# Building a binder against a tryptophan patch ringed by arginines

How does a small protein hold a surface that is greasy in the middle and strongly positive around the edge? That is the problem posed by this site on the Mor transcription activator domain-containing protein from Paenibacillaceae. Two target tryptophans, W89 and W91, offer broad aromatic faces, with V92 and I93 nearby. Around them stand R59, R62, R95, R98 and K99, whose charges need partners or water. S86, T87 and G88 add a small, polar edge.

The target chain shown here is: MLVSNQQKYGSFMHEIQASDLPRPHNRIAEIIGIEKTLELSSLLGGSMVYFPIHAHVTRKLRNLSIQRDFESGMSQKELAHKYRLSTGWVWVILREFRKQENNREMNERSHVKP

The binder is a 74-residue minibinder, and it starts as: SMTLEEVLALPDEDEKADAAADFIADGFDNGVDIDALENAFNAIIRSSRDPEAVERRFGRRMGELQREVERREQ

Predicted starting complex, target first:
Amino acid sequence: MLVSNQQKYGSFMHEIQASDLPRPHNRIAEIIGIEKTLELSSLLGGSMVYFPIHAHVTRKLRNLSIQRDFESGMSQKELAHKYRLSTGWVWVILREFRKQENNREMNERSHVKP
Amino acid sequence: SMTLEEVLALPDEDEKADAAADFIADGFDNGVDIDALENAFNAIIRSSRDPEAVERRFGRRMGELQREVERREQ
Repeated sequence: MLVSNQQKYGSFMHEIQASDLPRPHNRIAEIIGIEKTLELSSLLGGSMVYFPIHAHVTRKLRNLSIQRDFESGMSQKELAHKYRLSTGWVWVILREFRKQENNREMNERSHVKP
Repeated sequence: SMTLEEVLALPDEDEKADAAADFIADGFDNGVDIDALENAFNAIIRSSRDPEAVERRFGRRMGELQREVERREQ
């Protein structure tokens, strides 16, 4: 006997703004719009949904930017200053890219068979 | 080297910084994920009474380890 939110409230959607929705839907709707927010609510409502903290994503992007700057000639000291990291952490990040590069080179050599 | 719990419990800031560097370098060499190592380092920094001093000494100790690694590879 349940009618979808879209079917029951569809005529209101052109008049409703994101700020009219309760928390947390109002903030979600500011990003993806009201219609998609209501779809998420219908699909996931009553569930607990974990979003990993944004830091994991921003760390990956930061580290890529560090590698690009290093390849452009920036020193470890300059990188530490620019990214507000200790020089020790800059070295760990650059070592990680070296390790990945070495693994890629070894894989390419292993595909060349006598 | 020490476990993370042991490093967090060290009361001496200089000893904590040196142990942090050794912990991070050992974890990296043993294939521990770099994000996990950064989380551990941040926890160590938060546990210290003088985070800036710990970070500076960490950097110096890591520089020593870096030079040691580079010497062995030539």

In the starting model, helix 2 of the binder sets I24 against W89, F28 against V92, R95, E96 and K99, and D29 in a salt bridge with R95. Helix 3 brings I34, D35, E38, N39 and F41, which meet both the greasy patch and R59 and R62. Helix 4 lays F58, M62, Q66 and V69 along G88, W89 and W91.

Everything here, structures and binding effects alike, is computed by a structure prediction model that scores its own interfaces; nothing is measured in a laboratory. Each variant is built on the current lead, the best-ranked design up to that point.

## 1. L37K + F58L

What happens when L37 on helix 3, which only grazes W89, becomes lysine, while F58 on helix 4 becomes leucine? The variant ranks far lower, and the starting design remains the current lead. F58 had covered G88 and W89; now the model finds no dependable placement for either new side chain. Losing an aromatic ring beside W89 may contribute, but the two edits are not separated.

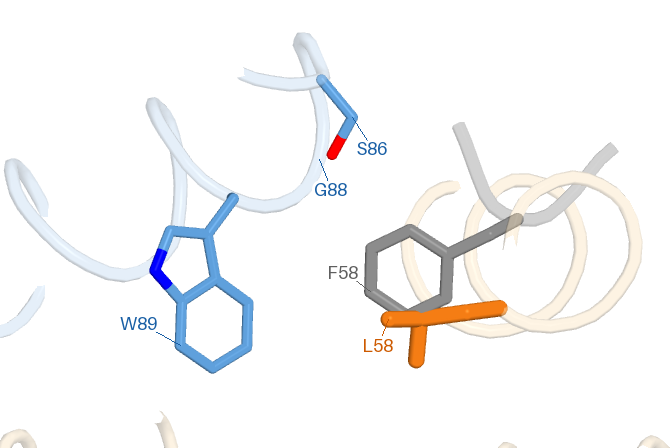
Close-up of F58L, with the old side chain gray, the new one orange and target residues S86, G88 and W89 blue. The close-ups each come from a single predicted structure, whose polar contacts are dashed; a bond that most other predictions lack is treated as absent in the text.

## 2. M62L

Can leucine replace M62, the helix 4 residue that lies against both G88 and W91? It is predicted to impair binding, so M62 stays. L62 still touches G88 but no longer reaches W91. Leucine is just as greasy but shorter, so reach, more than polarity, is the likely problem.

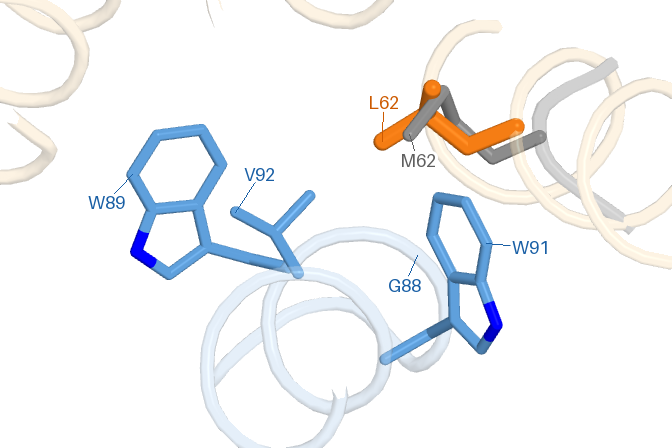
Close-up of M62L beside target residues G88, W89, W91 and V92.

## 3. Q66N

Q66, on helix 4, hydrogen-bonds to the target's Q76 and rests on W91. Does asparagine, with the same amide on a shorter arm, do the same job? The variant is expected to be a much weaker binder, and Q66 is kept. N66 stays on W91 and swaps its Q76 bond for one to R95. The binder's E70 gains a salt bridge with R98, but M62 loses W91. The shorter side chain may simply not make up for what is lost.

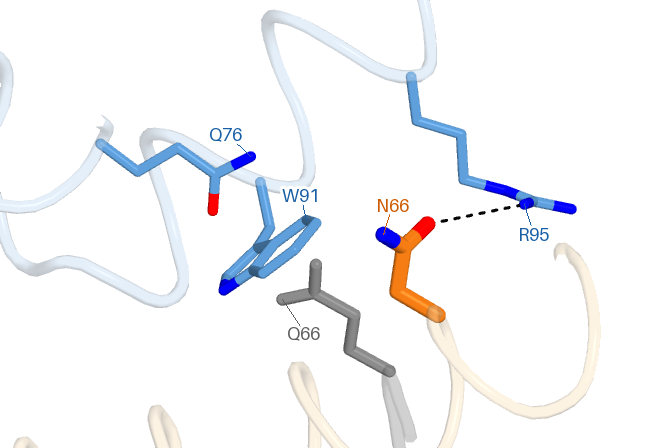
Close-up of Q66N beside target residues Q76, W91 and R95.

## 4. F41Q + F58P

What if both phenylalanines facing W89 go at once, F41 on helix 3 to glutamine and F58 on helix 4 to proline? This pair is predicted to be severely harmful, and the current lead is unchanged. F41 had covered W89, and F58 both W89 and G88; neither replacement has a reliable modelled position. Proline commonly disrupts helices, which may matter here, though the pair cannot show which edit does more damage.

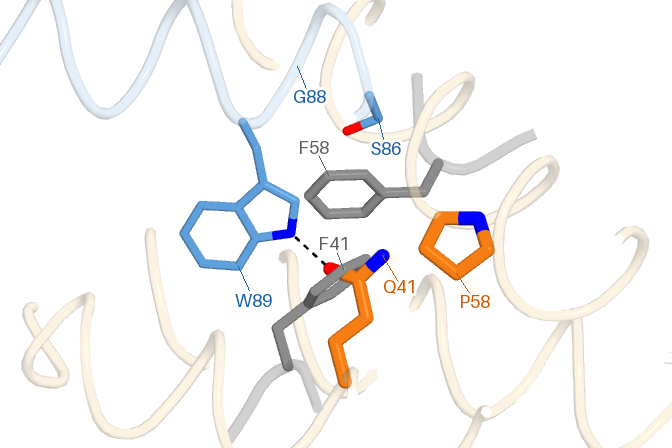
Close-up of F41Q + F58P beside target residues S86, G88 and W89.

## 5. F28W + Q66Y

Do larger aromatic side chains grip better, with F28 on helix 2 becoming tryptophan and Q66 on helix 4 becoming tyrosine? The variant ranks lower, and neither edit is carried forward. W28 keeps R95, E96 and K99 and gains a hydrogen bond to E96, but leaves V92. Y66 covers W91 and R95 but gives up the bond to Q76. The binder's E55 also comes to touch S86. Bulk may cost some fit, although the contacts alone do not settle the matter.

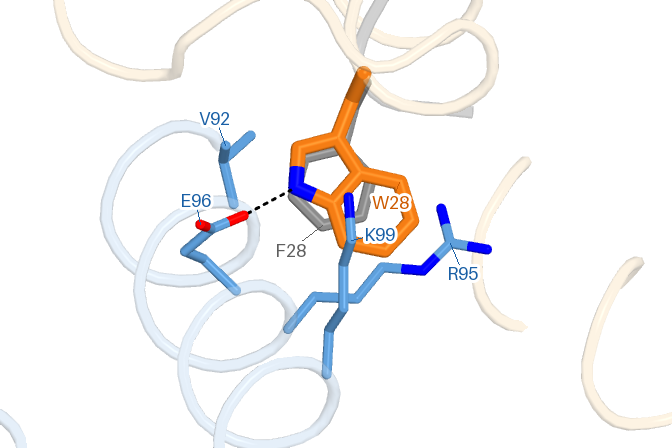
Close-up of F28W beside target residues V92, R95, E96 and K99.

## 6. I34V + D35T

On helix 3, I34 sits against V92, I93 and E96, while the backbone of D35 hydrogen-bonds to R59. Can valine and threonine take over? The pair is predicted to impair binding, and the current lead stands. The whole binder settles into a different pose: V34 now meets Q76, and T35 has no lasting contact with the target. Valine's smaller greasy surface may anchor less well, but the shift hides each edit's share.

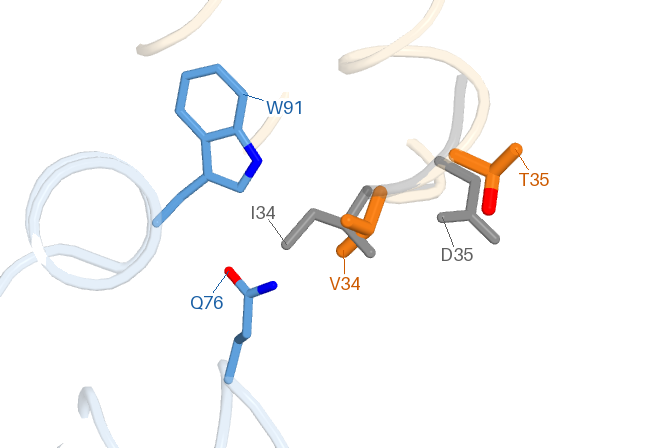
Close-up of I34V + D35T, with the old binder laid onto the new pose, beside target residues Q76 and W91.

## 7. N39D + L65I

Now helix 3 gains a charge, as N39 becomes aspartate, and helix 4 a differently branched greasy side chain, as L65 becomes isoleucine. Does either suit the site? Together they are predicted to improve binding, and both edits enter the current lead. N39 had a hydrogen bond to R59; D39 forms a salt bridge with R59 and a hydrogen bond to H56. L65 had only brushed W91, while I65 rests firmly on it. A negative charge facing an arginine is a plausible gain, but the credit is shared.

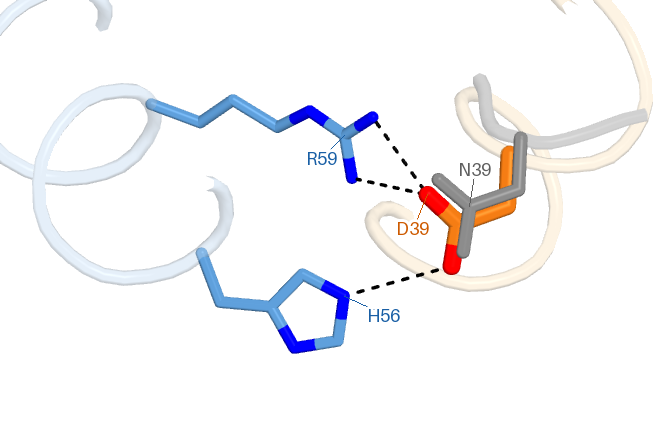
Close-up of N39D beside target residues H56 and R59.

## 8. Q66I + E70F

Can helix 4 trade polarity for grease, with Q66 becoming isoleucine and E70 phenylalanine? The variant ranks level with the current lead, so neither edit is adopted. I66 gives up the bond to Q76 but touches W91, V92 and R95. F70 covers W91, R95 and R98, where E70 had only a glancing touch on W91. Meanwhile M62 and V69 leave W91, and I34 leaves I93. Added greasy contact seems to offset the losses.

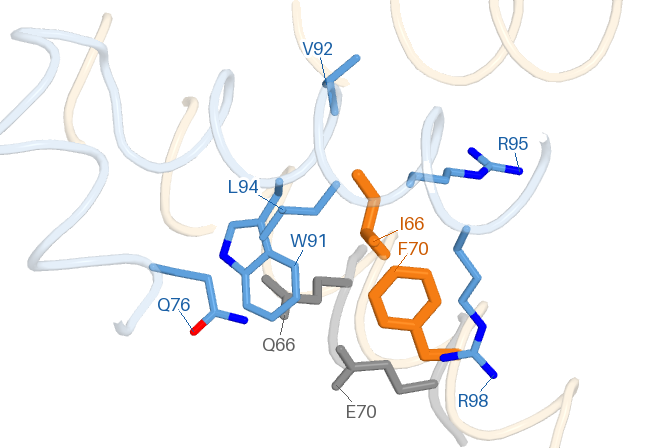
Close-up of Q66I + E70F beside target residues Q76, W91, V92, L94, R95 and R98.

## 9. D39S + Q66G

What remains if D39 is cut back to serine and Q66 to glycine? This variant is predicted to be severely harmful, and both original residues stay. D39 had paired with R59 and H56, and Q66 had held Q76 and W91; the model gives neither replacement a trustworthy position. One edit removes a charge and the other a whole side chain, so either loss could weigh heavily, and the pair does not tell them apart.

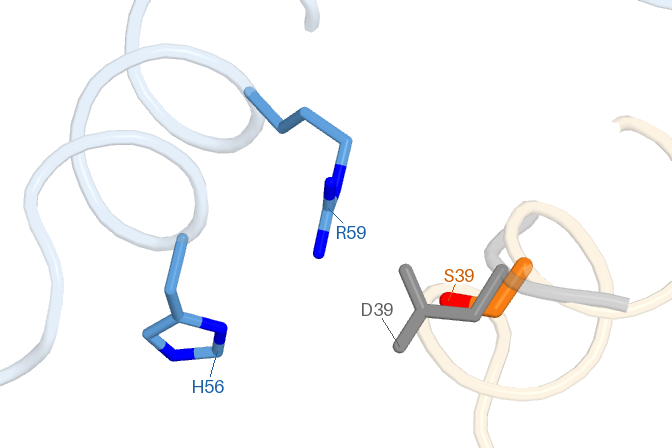
Close-up of D39S beside target residues H56 and R59.

## 10. G59D

G59 on helix 4 has no side chain and only skims T87 and G88. Does aspartate find something to hold there? It is predicted to be helpful, and D59 joins the current lead. The new side chain hydrogen-bonds to S86 and T87, and to the backbone of T87 and G88. E55 also comes to touch S86, while F58 keeps G88 but leaves W89. A short, polar, acidic group appears to suit this polar edge.

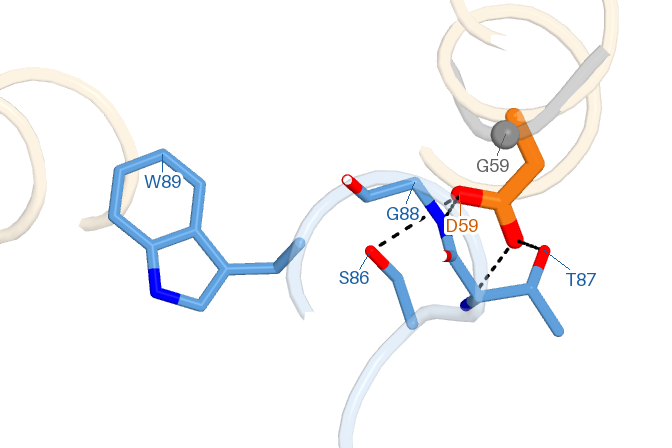
Close-up of G59D beside target residues S86, T87, G88 and W89.

## 11. E38F + E55N

E38 on helix 3 forms salt bridges with R59 and R62 and also bonds to W89; E55 on helix 4 touches S86. Are phenylalanine and asparagine acceptable here? The variant is expected to be a weaker binder, and both glutamates remain. F38 covers R59, L85 and W89 but cannot form a salt bridge. N55 scarcely meets S86, and D35 loses its backbone bond to R59. Lost charge pairing is a likely cause, though two edits are involved.

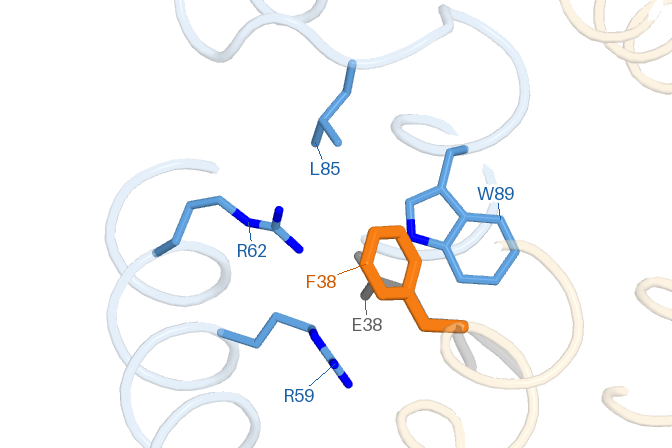
Close-up of E38F beside target residues R59, R62, L85 and W89.

## 12. F41L

Does position 41 need an aromatic ring against W89, or will leucine do? The edit is predicted to be harmless, ranking about even, and F41 stays in the current lead. L41 still rests on W89, and I34 and L37 move onto it as well. At this spot, greasy character may matter more than aromaticity.

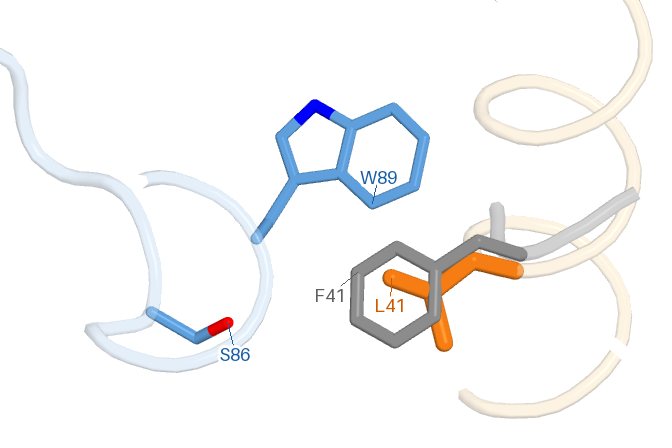
Close-up of F41L beside target residues S86 and W89.

## 13. I65E

Helix 4 places I65 directly on W91. Can glutamate sit there instead? The variant ranks far lower, and I65 is kept. The binder takes up a different pose, in which E65 makes only slight contact with S86. A charged side chain is a poor match for a greasy aromatic face, which probably helps to dislodge the original arrangement.

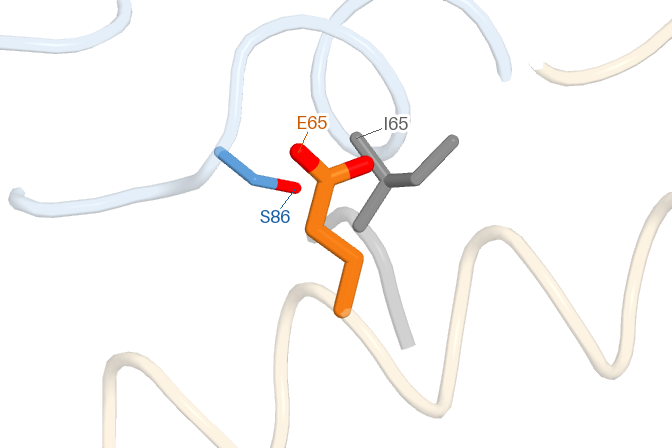
Close-up of I65E, with the old binder laid onto the new pose, beside target residue S86.

## 14. E38M

With E38 edited alone, can methionine's long, greasy chain replace the acid? It is predicted to impair binding, and E38 holds its place. M38 still lies on R59 and W89, but the salt bridges to R59 and R62 and the bond to W89 disappear. Nearby, F58 shifts from G88 to W89, and D59 loses some contact with T87. Touching an arginine is apparently no substitute for pairing with its charge.

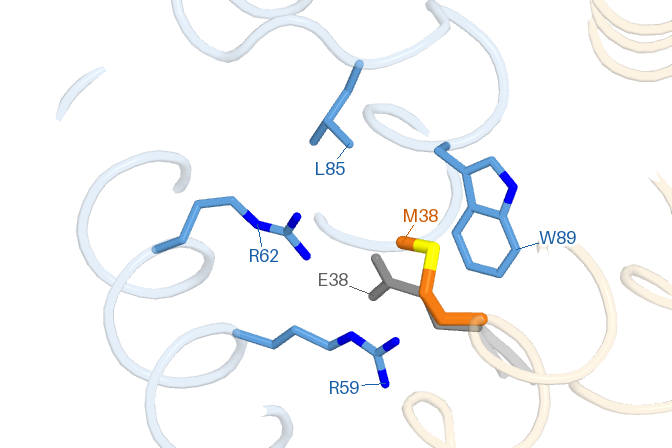
Close-up of E38M beside target residues R59, R62, L85 and W89.

## 15. M62H

Would histidine, a polar ring, serve better than M62 between G88 and W91? The variant ranks lower, and M62 remains. H62 keeps W91 but loses G88, and I65 comes away from W91. The binder's R72 also ends up near the target's R95, two positive charges side by side. Histidine may be too polar and too stiff to replace methionine's flexible reach.

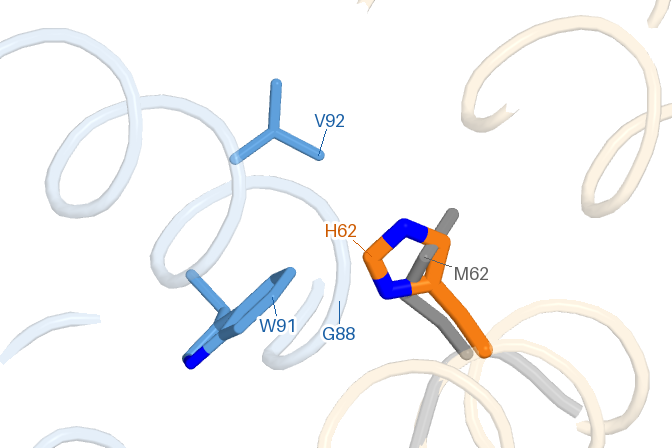
Close-up of M62H beside target residues G88, W91 and V92.

## 16. A53G

A53 sits on helix 4, away from the target. Does trimming it to glycine matter? The edit is predicted to make no real difference, and A53 is retained. Neither residue has a lasting contact with the target, which fits the flat result.

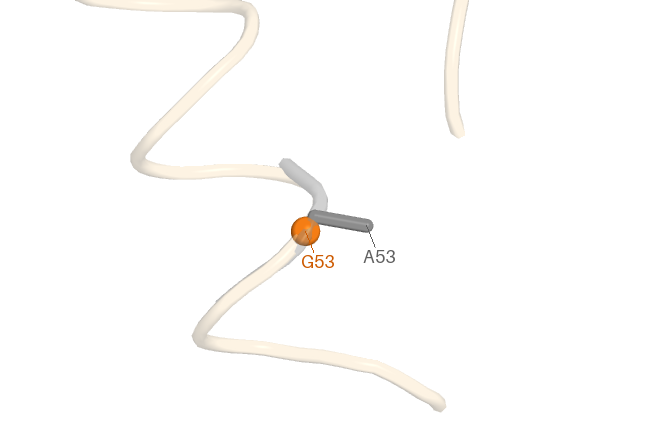
Close-up of A53G, with no target residue close enough to be drawn.

## 17. I45M

I45, on helix 3, also lies clear of the target. Does methionine change anything? The variant is expected to bind about as well as the current lead, and I45 stays. Neither side chain touches the target steadily, so the interface offers no reason for a shift.

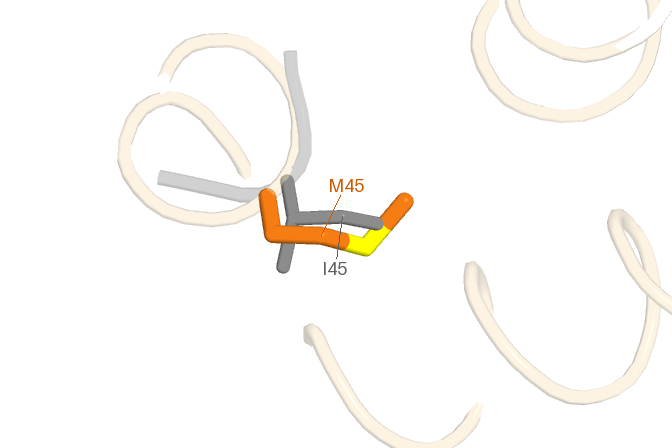
Close-up of I45M, with no target residue close enough to be drawn.

## The design that comes out on top

The best design overall carries three edits, N39D, L65I and G59D, and is expected to be a far stronger binder than the starting one. Its sequence is: SMTLEEVLALPDEDEKADAAADFIADGFDNGVDIDALEDAFNAIIRSSRDPEAVERRFDRRMGEIQREVERREQ

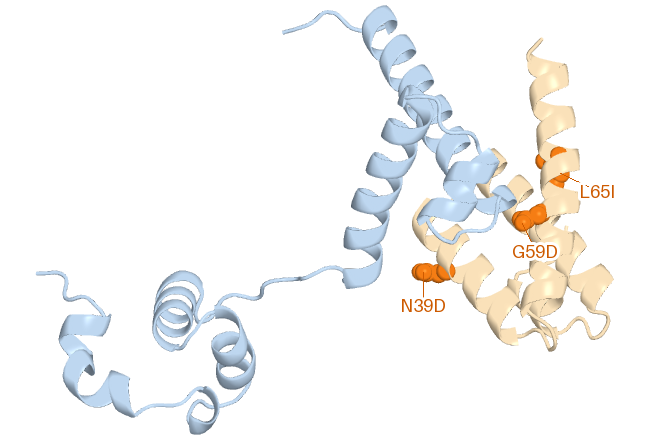
The whole final complex, with the target pale blue, the binder pale orange and the side chains that differ from the start as orange spheres.

## What this target wants from a binder

The predictions favor a greasy core with acids around it. On helix 4, position 62 wants a long, flexible, nonpolar side chain: methionine reaches both G88 and W91, while leucine and histidine each lose one of them. Position 65 wants grease against W91 and does not tolerate glutamate. Position 58 seems to want phenylalanine, though both replacements came with a second edit. Position 41 accepts leucine as readily as phenylalanine; its glutamine version was tried only alongside F58P.

The arginines call for acids. E38 pairs with R59 and R62, and greasy replacements rank lower even when they keep touching R59. D39 pairs with R59 and H56, a promising arrangement whose separate value is untested. D59 has the clearest case, since it improves the prediction on its own by bonding to S86, T87 and G88.

Position 66 is subtler. Glutamine serves well, asparagine alone is strongly disfavored, and isoleucine holds level only in company with E70F. What to avoid, then, is shortening side chains that reach W91, placing charge on its face, or giving up an acid that pairs with an arginine. Edits away from the contact surface, such as those at 45 and 53, are predicted to change little.